Biochemist: Which surface does the binder cover on this target, a nucleotidyltransferase family protein from Actinomycetes?

The target sequence, possibly a single domain, is: MIERTEVDVPTPPGGWGAPWPDVAEIEAAFPHDRWTLVGGLMTQVHAAAHGITAVRPTDDVDIVLHVETTRGLPGAAASVLERLGYRLVEPIDPRERTAHRFRRDRRQVDVVTASPGATADGVVDLLIADHAAPSVVGRLRGRTMVAIDGGTQALRRTVLATLRIARGAPTVLSTPSVLGALVLKAAAFRADSRDPGRHLQDAAVLLACLDDPFAAREQFAGSDRSRVLTLARHLPEDAAPWRLLGTETAGQGQAALRILAAGLA

The starting minibinder, 75 residues long, is: SEEAKRKAAEALEIVLAFWNEIAGKRRGGETPTDTDLLFYRLALARFQERLRELARSDPEKARELLREYEEGTAQ

Computed backbone of the complex, before any changes:
Amino acid sequence: MIERTEVDVPTPPGGWGAPWPDVAEIEAAFPHDRWTLVGGLMTQVHAAAHGITAVRPTDDVDIVLHVETTRGLPGAAASVLERLGYRLVEPIDPRERTAHRFRRDRRQVDVVTASPGATADGVVDLLIADHAAPSVVGRLRGRTMVAIDGGTQALRRTVLATLRIARGAPTVLSTPSVLGALVLKAAAFRADSRDPGRHLQDAAVLLACLDDPFAAREQFAGSDRSRVLTLARHLPEDAAPWRLLGTETAGQGQAALRILAAGLA
Amino acid sequence: SEEAKRKAAEALEIVLAFWNEIAGKRRGGETPTDTDLLFYRLALARFQERLRELARSDPEKARELLREYEEGTAQ
């Protein structure tokens, strides 16, 4: 058994703003060993753990379900979200057979716990890893689940993070390691036709969070080399995402990328 | 172990990559920067660490990787 790294995440300046209270609510209702936080909030966890405050804001809670370890998980997750007031977003095209997004009007939630400026609806995406066996995946309220590229490797290298979002019990969640997160952002960059640059912005932050790039390079598996090479090609030293981080933080990320990409061309 | 072999092989690839950058600059009449030399030294230190770890369980493989390093840096 490989022991999972545990991280006690410091609360960032200003606290855990929206949508983090939604994450705490979900974790309280849905055991943290059944899912892994991905997307922009994943990046925010690592940034907070490293004292990096130049992070991109995001409204979505993106969750990869551990469908290979728990049967009936899509239905169980949907039931939890429905009990919390979320509803599955129906596709505009009735022929669409996939679904992933749940939405809730956040104004109907306890306003005392809402962050200042939190006026957007609550959004939760339920996703699966890209190579989950079809026989174990199941359906999400009768629809096919959406897979994310790089998800299988990301689920093999997670950390267990403890956050103090709400008063009382801490929130414990699974999220990919920094390397796992980098690979997911490289995959998302290639897949995103609408706003690919946000994934490069997140990747630059994650590179600055990489404490030991030599050790990370030693963990490369599957498509990791190709994914890192994508980042190296689109994050040259003069790239805009580095300027948003400040000189010292950008230098750390650039050094990490140079080591990760050494010899890969 | 297989993990120790994999780690040492990765460290070898990195150190050879940085060495080749330095050697390529020298052949082209350029002086390597202090940063180039730093990355090579860091990669070399990591490779040496991984060789020592591998040598505890597989000294023959460790000697093989060291020979590969010596051959790669003789250019």

Structural biologist: It covers a mostly helical patch. The target's Phe214, Ala255, Ile259 and Ala262 offer a nonpolar surface, accompanied by acidic Asp212 and Glu218 and basic Arg217, Arg225 and Arg258. The binder meets them with its first and second helices. All the structures and binding effects we discuss are computed predictions, with no measurement behind them.

Biochemist: What happens with the binder substitution Asp36Gln?

Structural biologist: Asp36, in the second helix, forms a salt bridge with the target's Arg258. The mutant shows a large predicted loss against the starting design, which is the current lead. It cannot be placed reliably on the target, plausibly because glutamine can hydrogen bond but has no charge to pair with arginine.

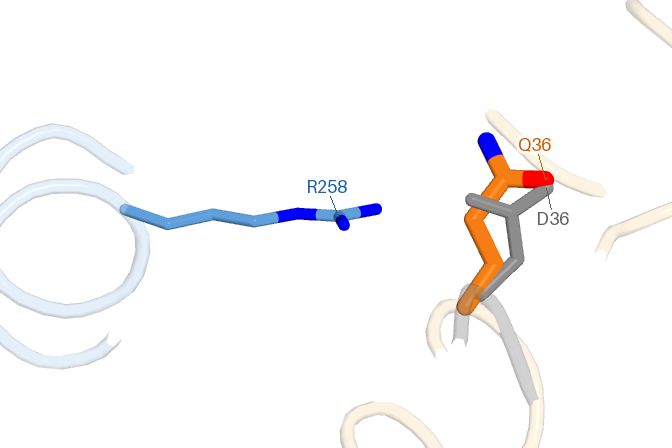
Asp36Gln is overlaid on the earlier design's pose, with the old side chain gray, the new one orange and the target's Arg258 blue. Dashes in these pictures mark polar contacts in a single prediction; some don't hold up in repeat predictions, and the text doesn't count them.

Biochemist: How does Ile14Glu fare?

Structural biologist: Ile14, in the first helix, rests against the target's Phe214 and Arg217. Glutamate here is predicted to diminish binding sharply. No dependable arrangement of the complex emerges. Even with an arginine nearby, burying a charge against a phenylalanine ring is probably costly.

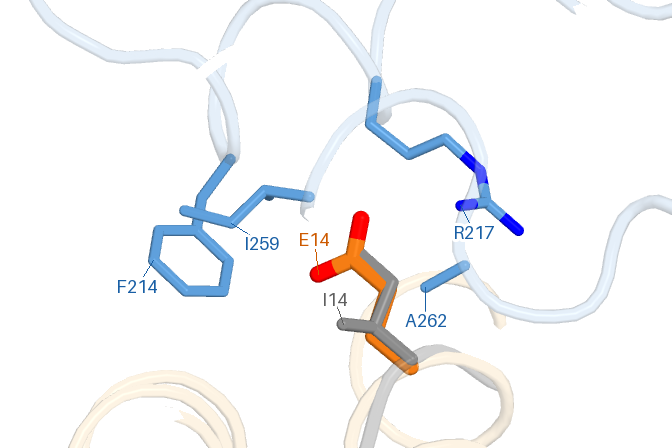
Ile14Glu is laid onto the earlier pose beside target residues Phe214, Arg217, Ile259 and Ala262.

Biochemist: And Ala17Arg, a turn along that helix?

Structural biologist: Ala17 touches the target's Ala262. This mutant ranks far worse, and its position on the target is uncertain. Alanine facing alanine suggests a close approach, with little room for a long, charged side chain.

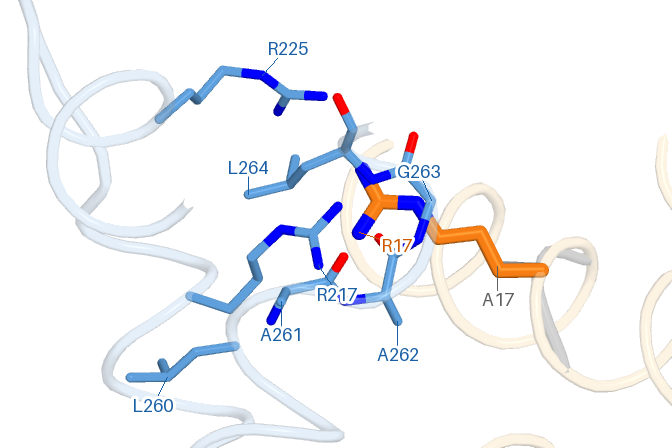
Ala17Arg is superimposed on the earlier pose, near target residues including Arg217, Arg225 and Ala262.

Biochemist: What about Phe18Asn?

Structural biologist: Phe18 reaches from the first helix to the target's Arg258, Ile259 and Ala262. The predicted effect is strongly negative. There is no trustworthy bound structure to inspect, but a small polar amide would be expected to cover this nonpolar surface poorly.

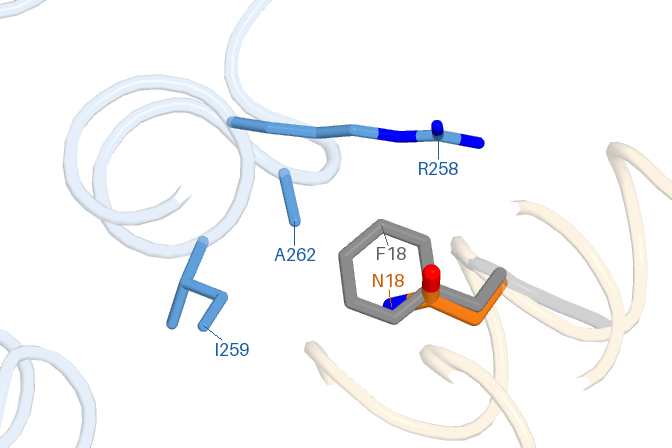
Phe18Asn appears on the earlier pose with the target's Arg258, Ile259 and Ala262.

Biochemist: Back at position 36, what does Asp36Tyr do?

Structural biologist: It replaces the aspartate paired with the target's Arg258, and the predicted loss is large. The binding geometry is left unresolved. Aromatic rings can stack against arginine, but here that apparently cannot stand in for a salt bridge.

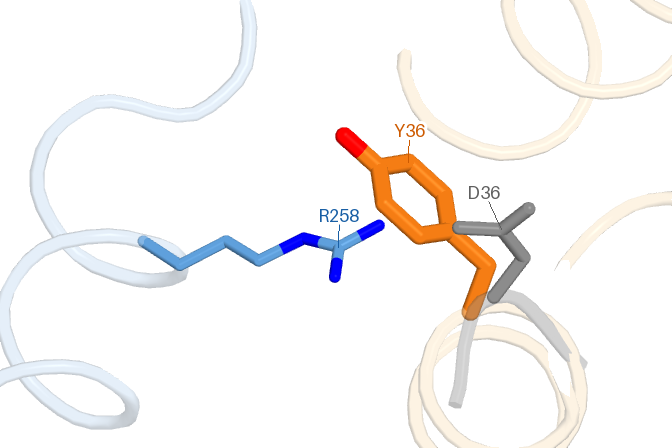
Asp36Tyr is set on the earlier pose next to the target's Arg258.

Biochemist: How does Arg50Tyr compare with the current lead?

Structural biologist: Arg50, in the second helix, makes a salt bridge with the target's Glu218. The mutant ranks much worse. Its contacts are too uncertain to describe, though losing the positive charge opposite that glutamate is a likely cause.

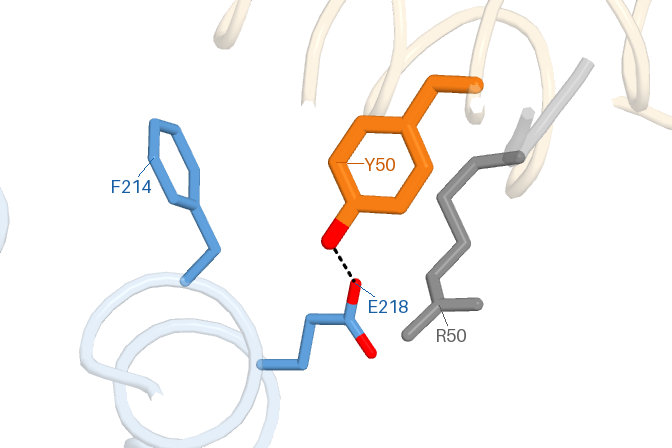
Arg50Tyr is shown with the target's Phe214 and Glu218.

Biochemist: What is predicted for Asp36Trp?

Structural biologist: Again the binder gives up the acid facing the target's Arg258. This is predicted to diminish binding greatly, with no settled placement. An amide and rings of different sizes all fare badly, which points to a need for aspartate's charge, and perhaps its compactness.

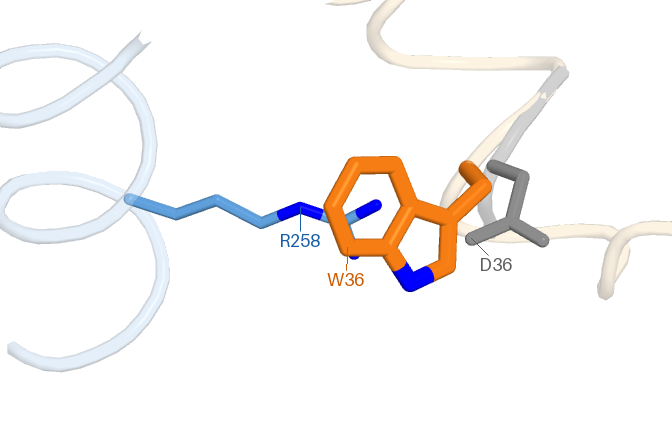
Asp36Trp is overlaid on the earlier pose alongside the target's Arg258.

Biochemist: What does Lys7Tyr do?

Structural biologist: Lys7, early in the first helix, lies against the target's Glu218 without forming a salt bridge. The substitution is predicted to boost binding, and this mutant becomes the current lead. Tyr7 keeps that contact and hydrogen bonds to the target's Gln219, while the binder's Ile14 now also reaches the target's Ala262. The ring may offer a broader, firmer surface than flexible lysine does.

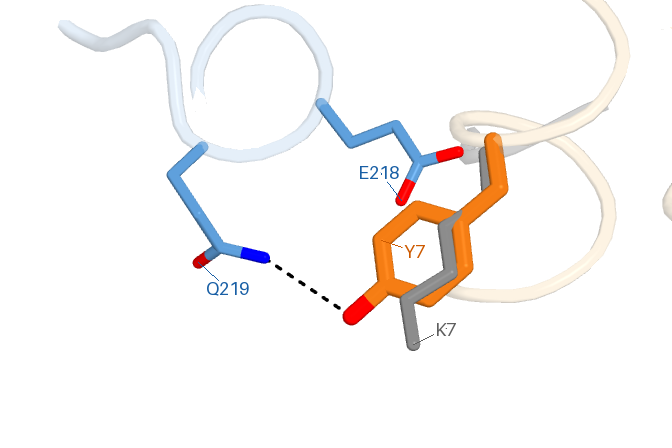
Lys7Tyr is shown beside the target's Glu218 and Gln219.

Biochemist: With Tyr7 carried forward, how does Phe18Leu fare?

Structural biologist: The original ring covers the target's Arg258, Ile259 and Ala262. Leucine brings a large predicted loss. It only grazes Arg258 and Ile259 and no longer reaches Ala262. Taken with the asparagine mutant, this suggests that the position needs phenylalanine's reach and shape as well as its nonpolar character.

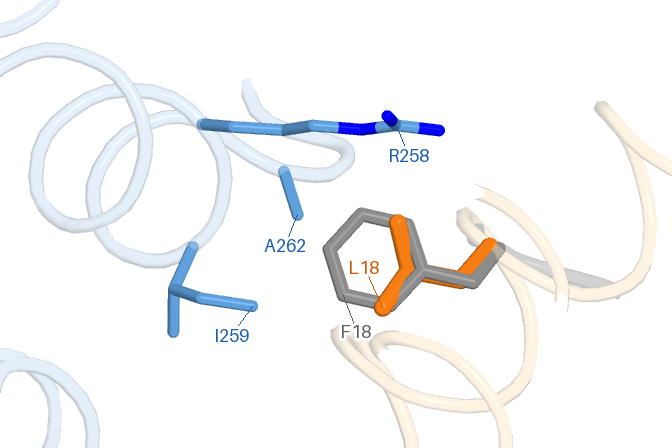
Phe18Leu is drawn with target residues Arg258, Ile259 and Ala262.

Biochemist: And Arg50Trp?

Structural biologist: Arg50 still pairs with the target's Glu218 in the current lead. The predicted effect is heavily negative, and the complex is poorly defined. Like tyrosine, tryptophan puts neutral bulk where a flexible, positive side chain seems to be needed.

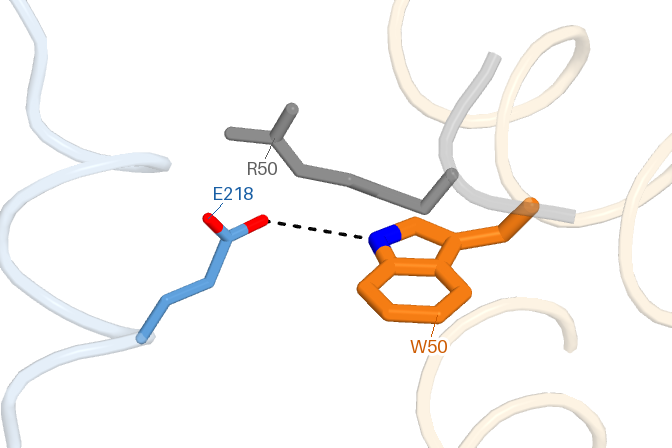
Arg50Trp appears with the target's Glu218.

Biochemist: What about Phe39Trp?

Structural biologist: Phe39, in the second helix, sits against the target's Ala255, Arg258 and Ile259. With tryptophan the design ranks far worse. No convincing fit to the target emerges, perhaps because the larger ring system is too bulky for the space.

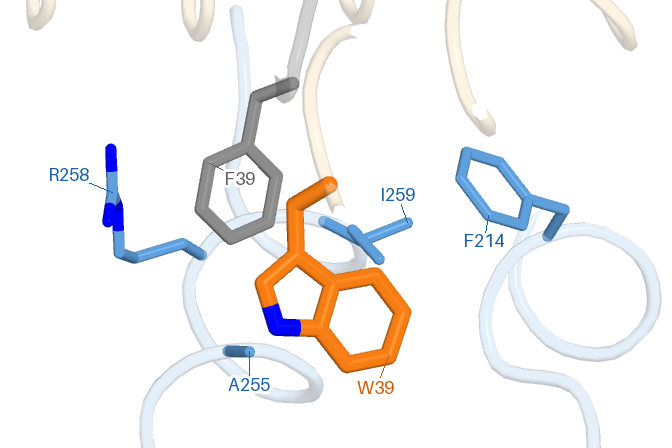
Phe39Trp is shown among the target's Phe214, Ala255, Arg258 and Ile259.

Biochemist: And Phe39Leu at the same position?

Structural biologist: It replaces the same ring, which meets the target's Ala255, Arg258 and Ile259. The result is a predicted gain, so the current lead now carries Leu39 along with Tyr7. Leucine stays against Arg258 and Ile259 but leaves Ala255, and the binder's Glu10 loses its contact with the target's Glu218. Those lost contacts do not explain the gain. A smaller nonpolar side chain may simply fit more easily, which would agree with the tryptophan result.

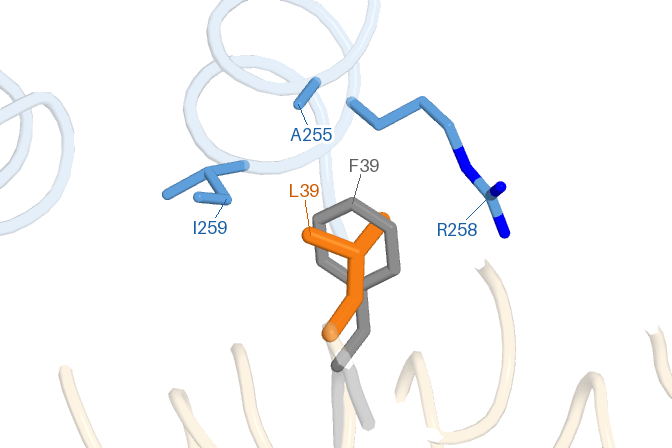
Phe39Leu is drawn beside the target's Ala255, Arg258 and Ile259.

Biochemist: How does Tyr7Glu compare?

Structural biologist: In the current lead, Tyr7 leans on the target's Glu218, although its hydrogen bond to Gln219 is no longer evident. Glutamate is predicted to diminish binding severely. Glu7 still touches Glu218, and the binder's Glu10 regains its contact there, but the substitution puts like charges close together. Their repulsion probably outweighs any benefit from the packing.

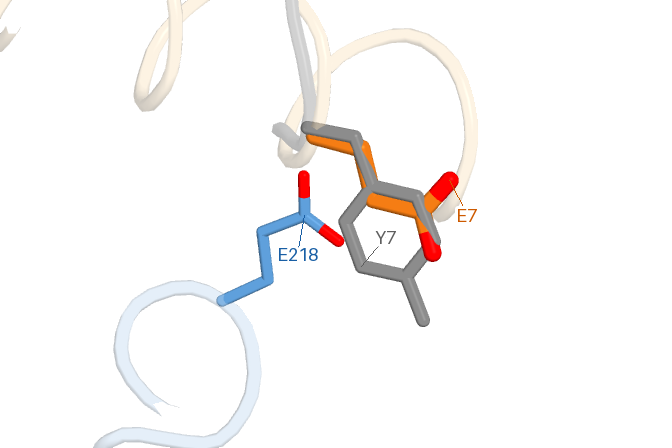
Tyr7Glu is shown next to the target's Glu218.

Biochemist: What happens with Asp58Asn?

Structural biologist: Asp58 lies in a binder loop and has no lasting contact with the target. The mutant ranks about the same, so the current lead stays. Asparagine does not engage the target either, suggesting that this charge matters little to the interface.

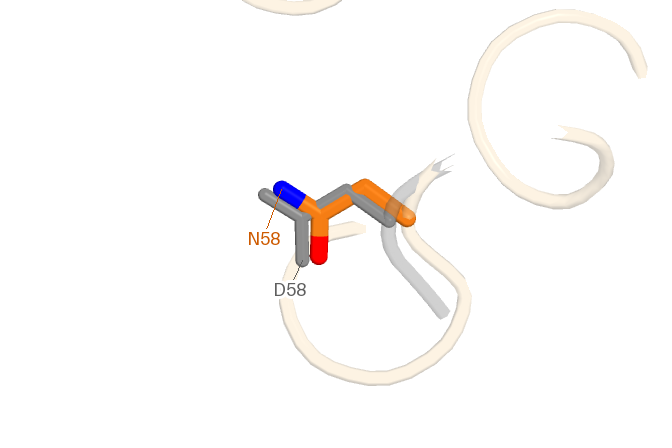
Asp58Asn is shown with no target residue near enough to draw.

Biochemist: What does Glu49Leu do?

Structural biologist: Glu49 is in the second helix, next to Arg50, but makes no consistent contact with the target. Predicted binding is essentially unchanged, and the substitution is not kept. Leucine also finds no regular partner on the target, so its nonpolar surface presumably adds nothing to the interface.

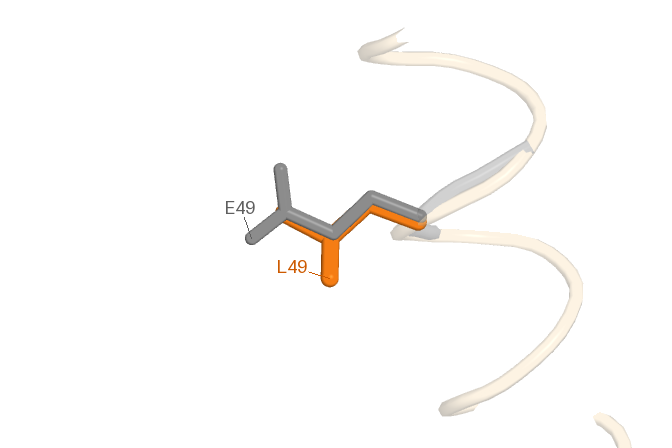
Glu49Leu appears without target residues, as none lies close by.

Biochemist: And Ile14Phe?

Structural biologist: Ile14 now nestles against the target's Phe214, Arg217 and Ala262. The predicted loss is large, and the mutant has no well-defined position on the target. Phenylalanine is nonpolar too, but its ring may crowd the site. Together with the glutamate mutant, this suggests that both shape and polarity matter here.

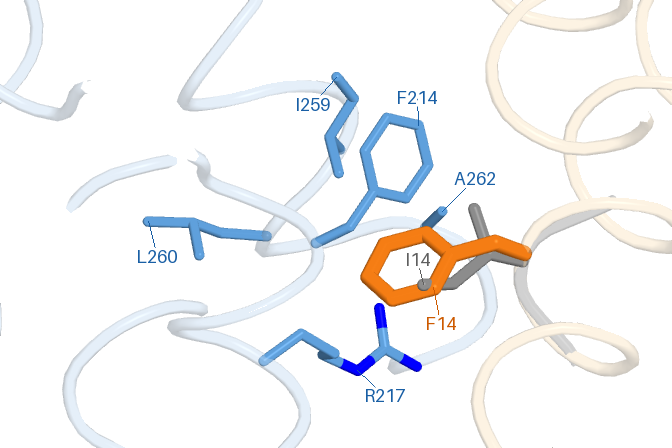
Ile14Phe is laid onto the earlier pose with the target's Phe214, Arg217, Ile259, Leu260 and Ala262.

Biochemist: Which design ranks best overall?

Structural biologist: The one carrying Lys7Tyr and Phe39Leu. It ranks far better than the starting design, and its interface is predicted with confidence.

Its sequence is: SEEAKRYAAEALEIVLAFWNEIAGKRRGGETPTDTDLLLYRLALARFQERLRELARSDPEKARELLREYEEGTAQ

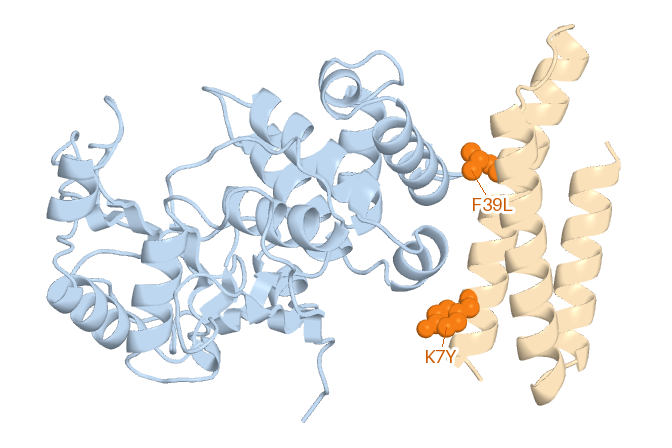
The whole final complex shows the target in pale blue and the binder in pale orange, with the side chains from Lys7Tyr and Phe39Leu as orange spheres.

Biochemist: So what does this target want from a binder?

Structural biologist: The predictions favor a closely fitted nonpolar center. Facing the target's Phe214, Ile259 and Ala262, that means isoleucine at binder position 14, a small alanine at 17, a phenylalanine ring at 18 and leucine at 39. Size has to be judged site by site, since exchanging phenylalanine for leucine is a predicted gain at 39 and a large predicted loss at 18. The binder's Leu42 and Ala43 also touch Phe214, though no mutant tests them.

Around that center, the predictions favor complementary charges: binder Asp36 for the target's Arg258, and binder Arg50 for its Glu218, with tyrosine at position 7 resting against that same glutamate. Other modelled salt bridges, also untested, link binder Glu10 and Glu13 to target Arg217 and Arg225, binder Glu21 to target Arg258, and binder Arg46 to target Asp212 and Glu218.

The predictions argue against an acid at binder position 7 or 14, bulkier side chains at 14, 17 or 39, smaller ones at 18, and neutral replacements at 36 or 50. Positions 49 and 58, outside the interface, appear to tolerate the substitutions tried.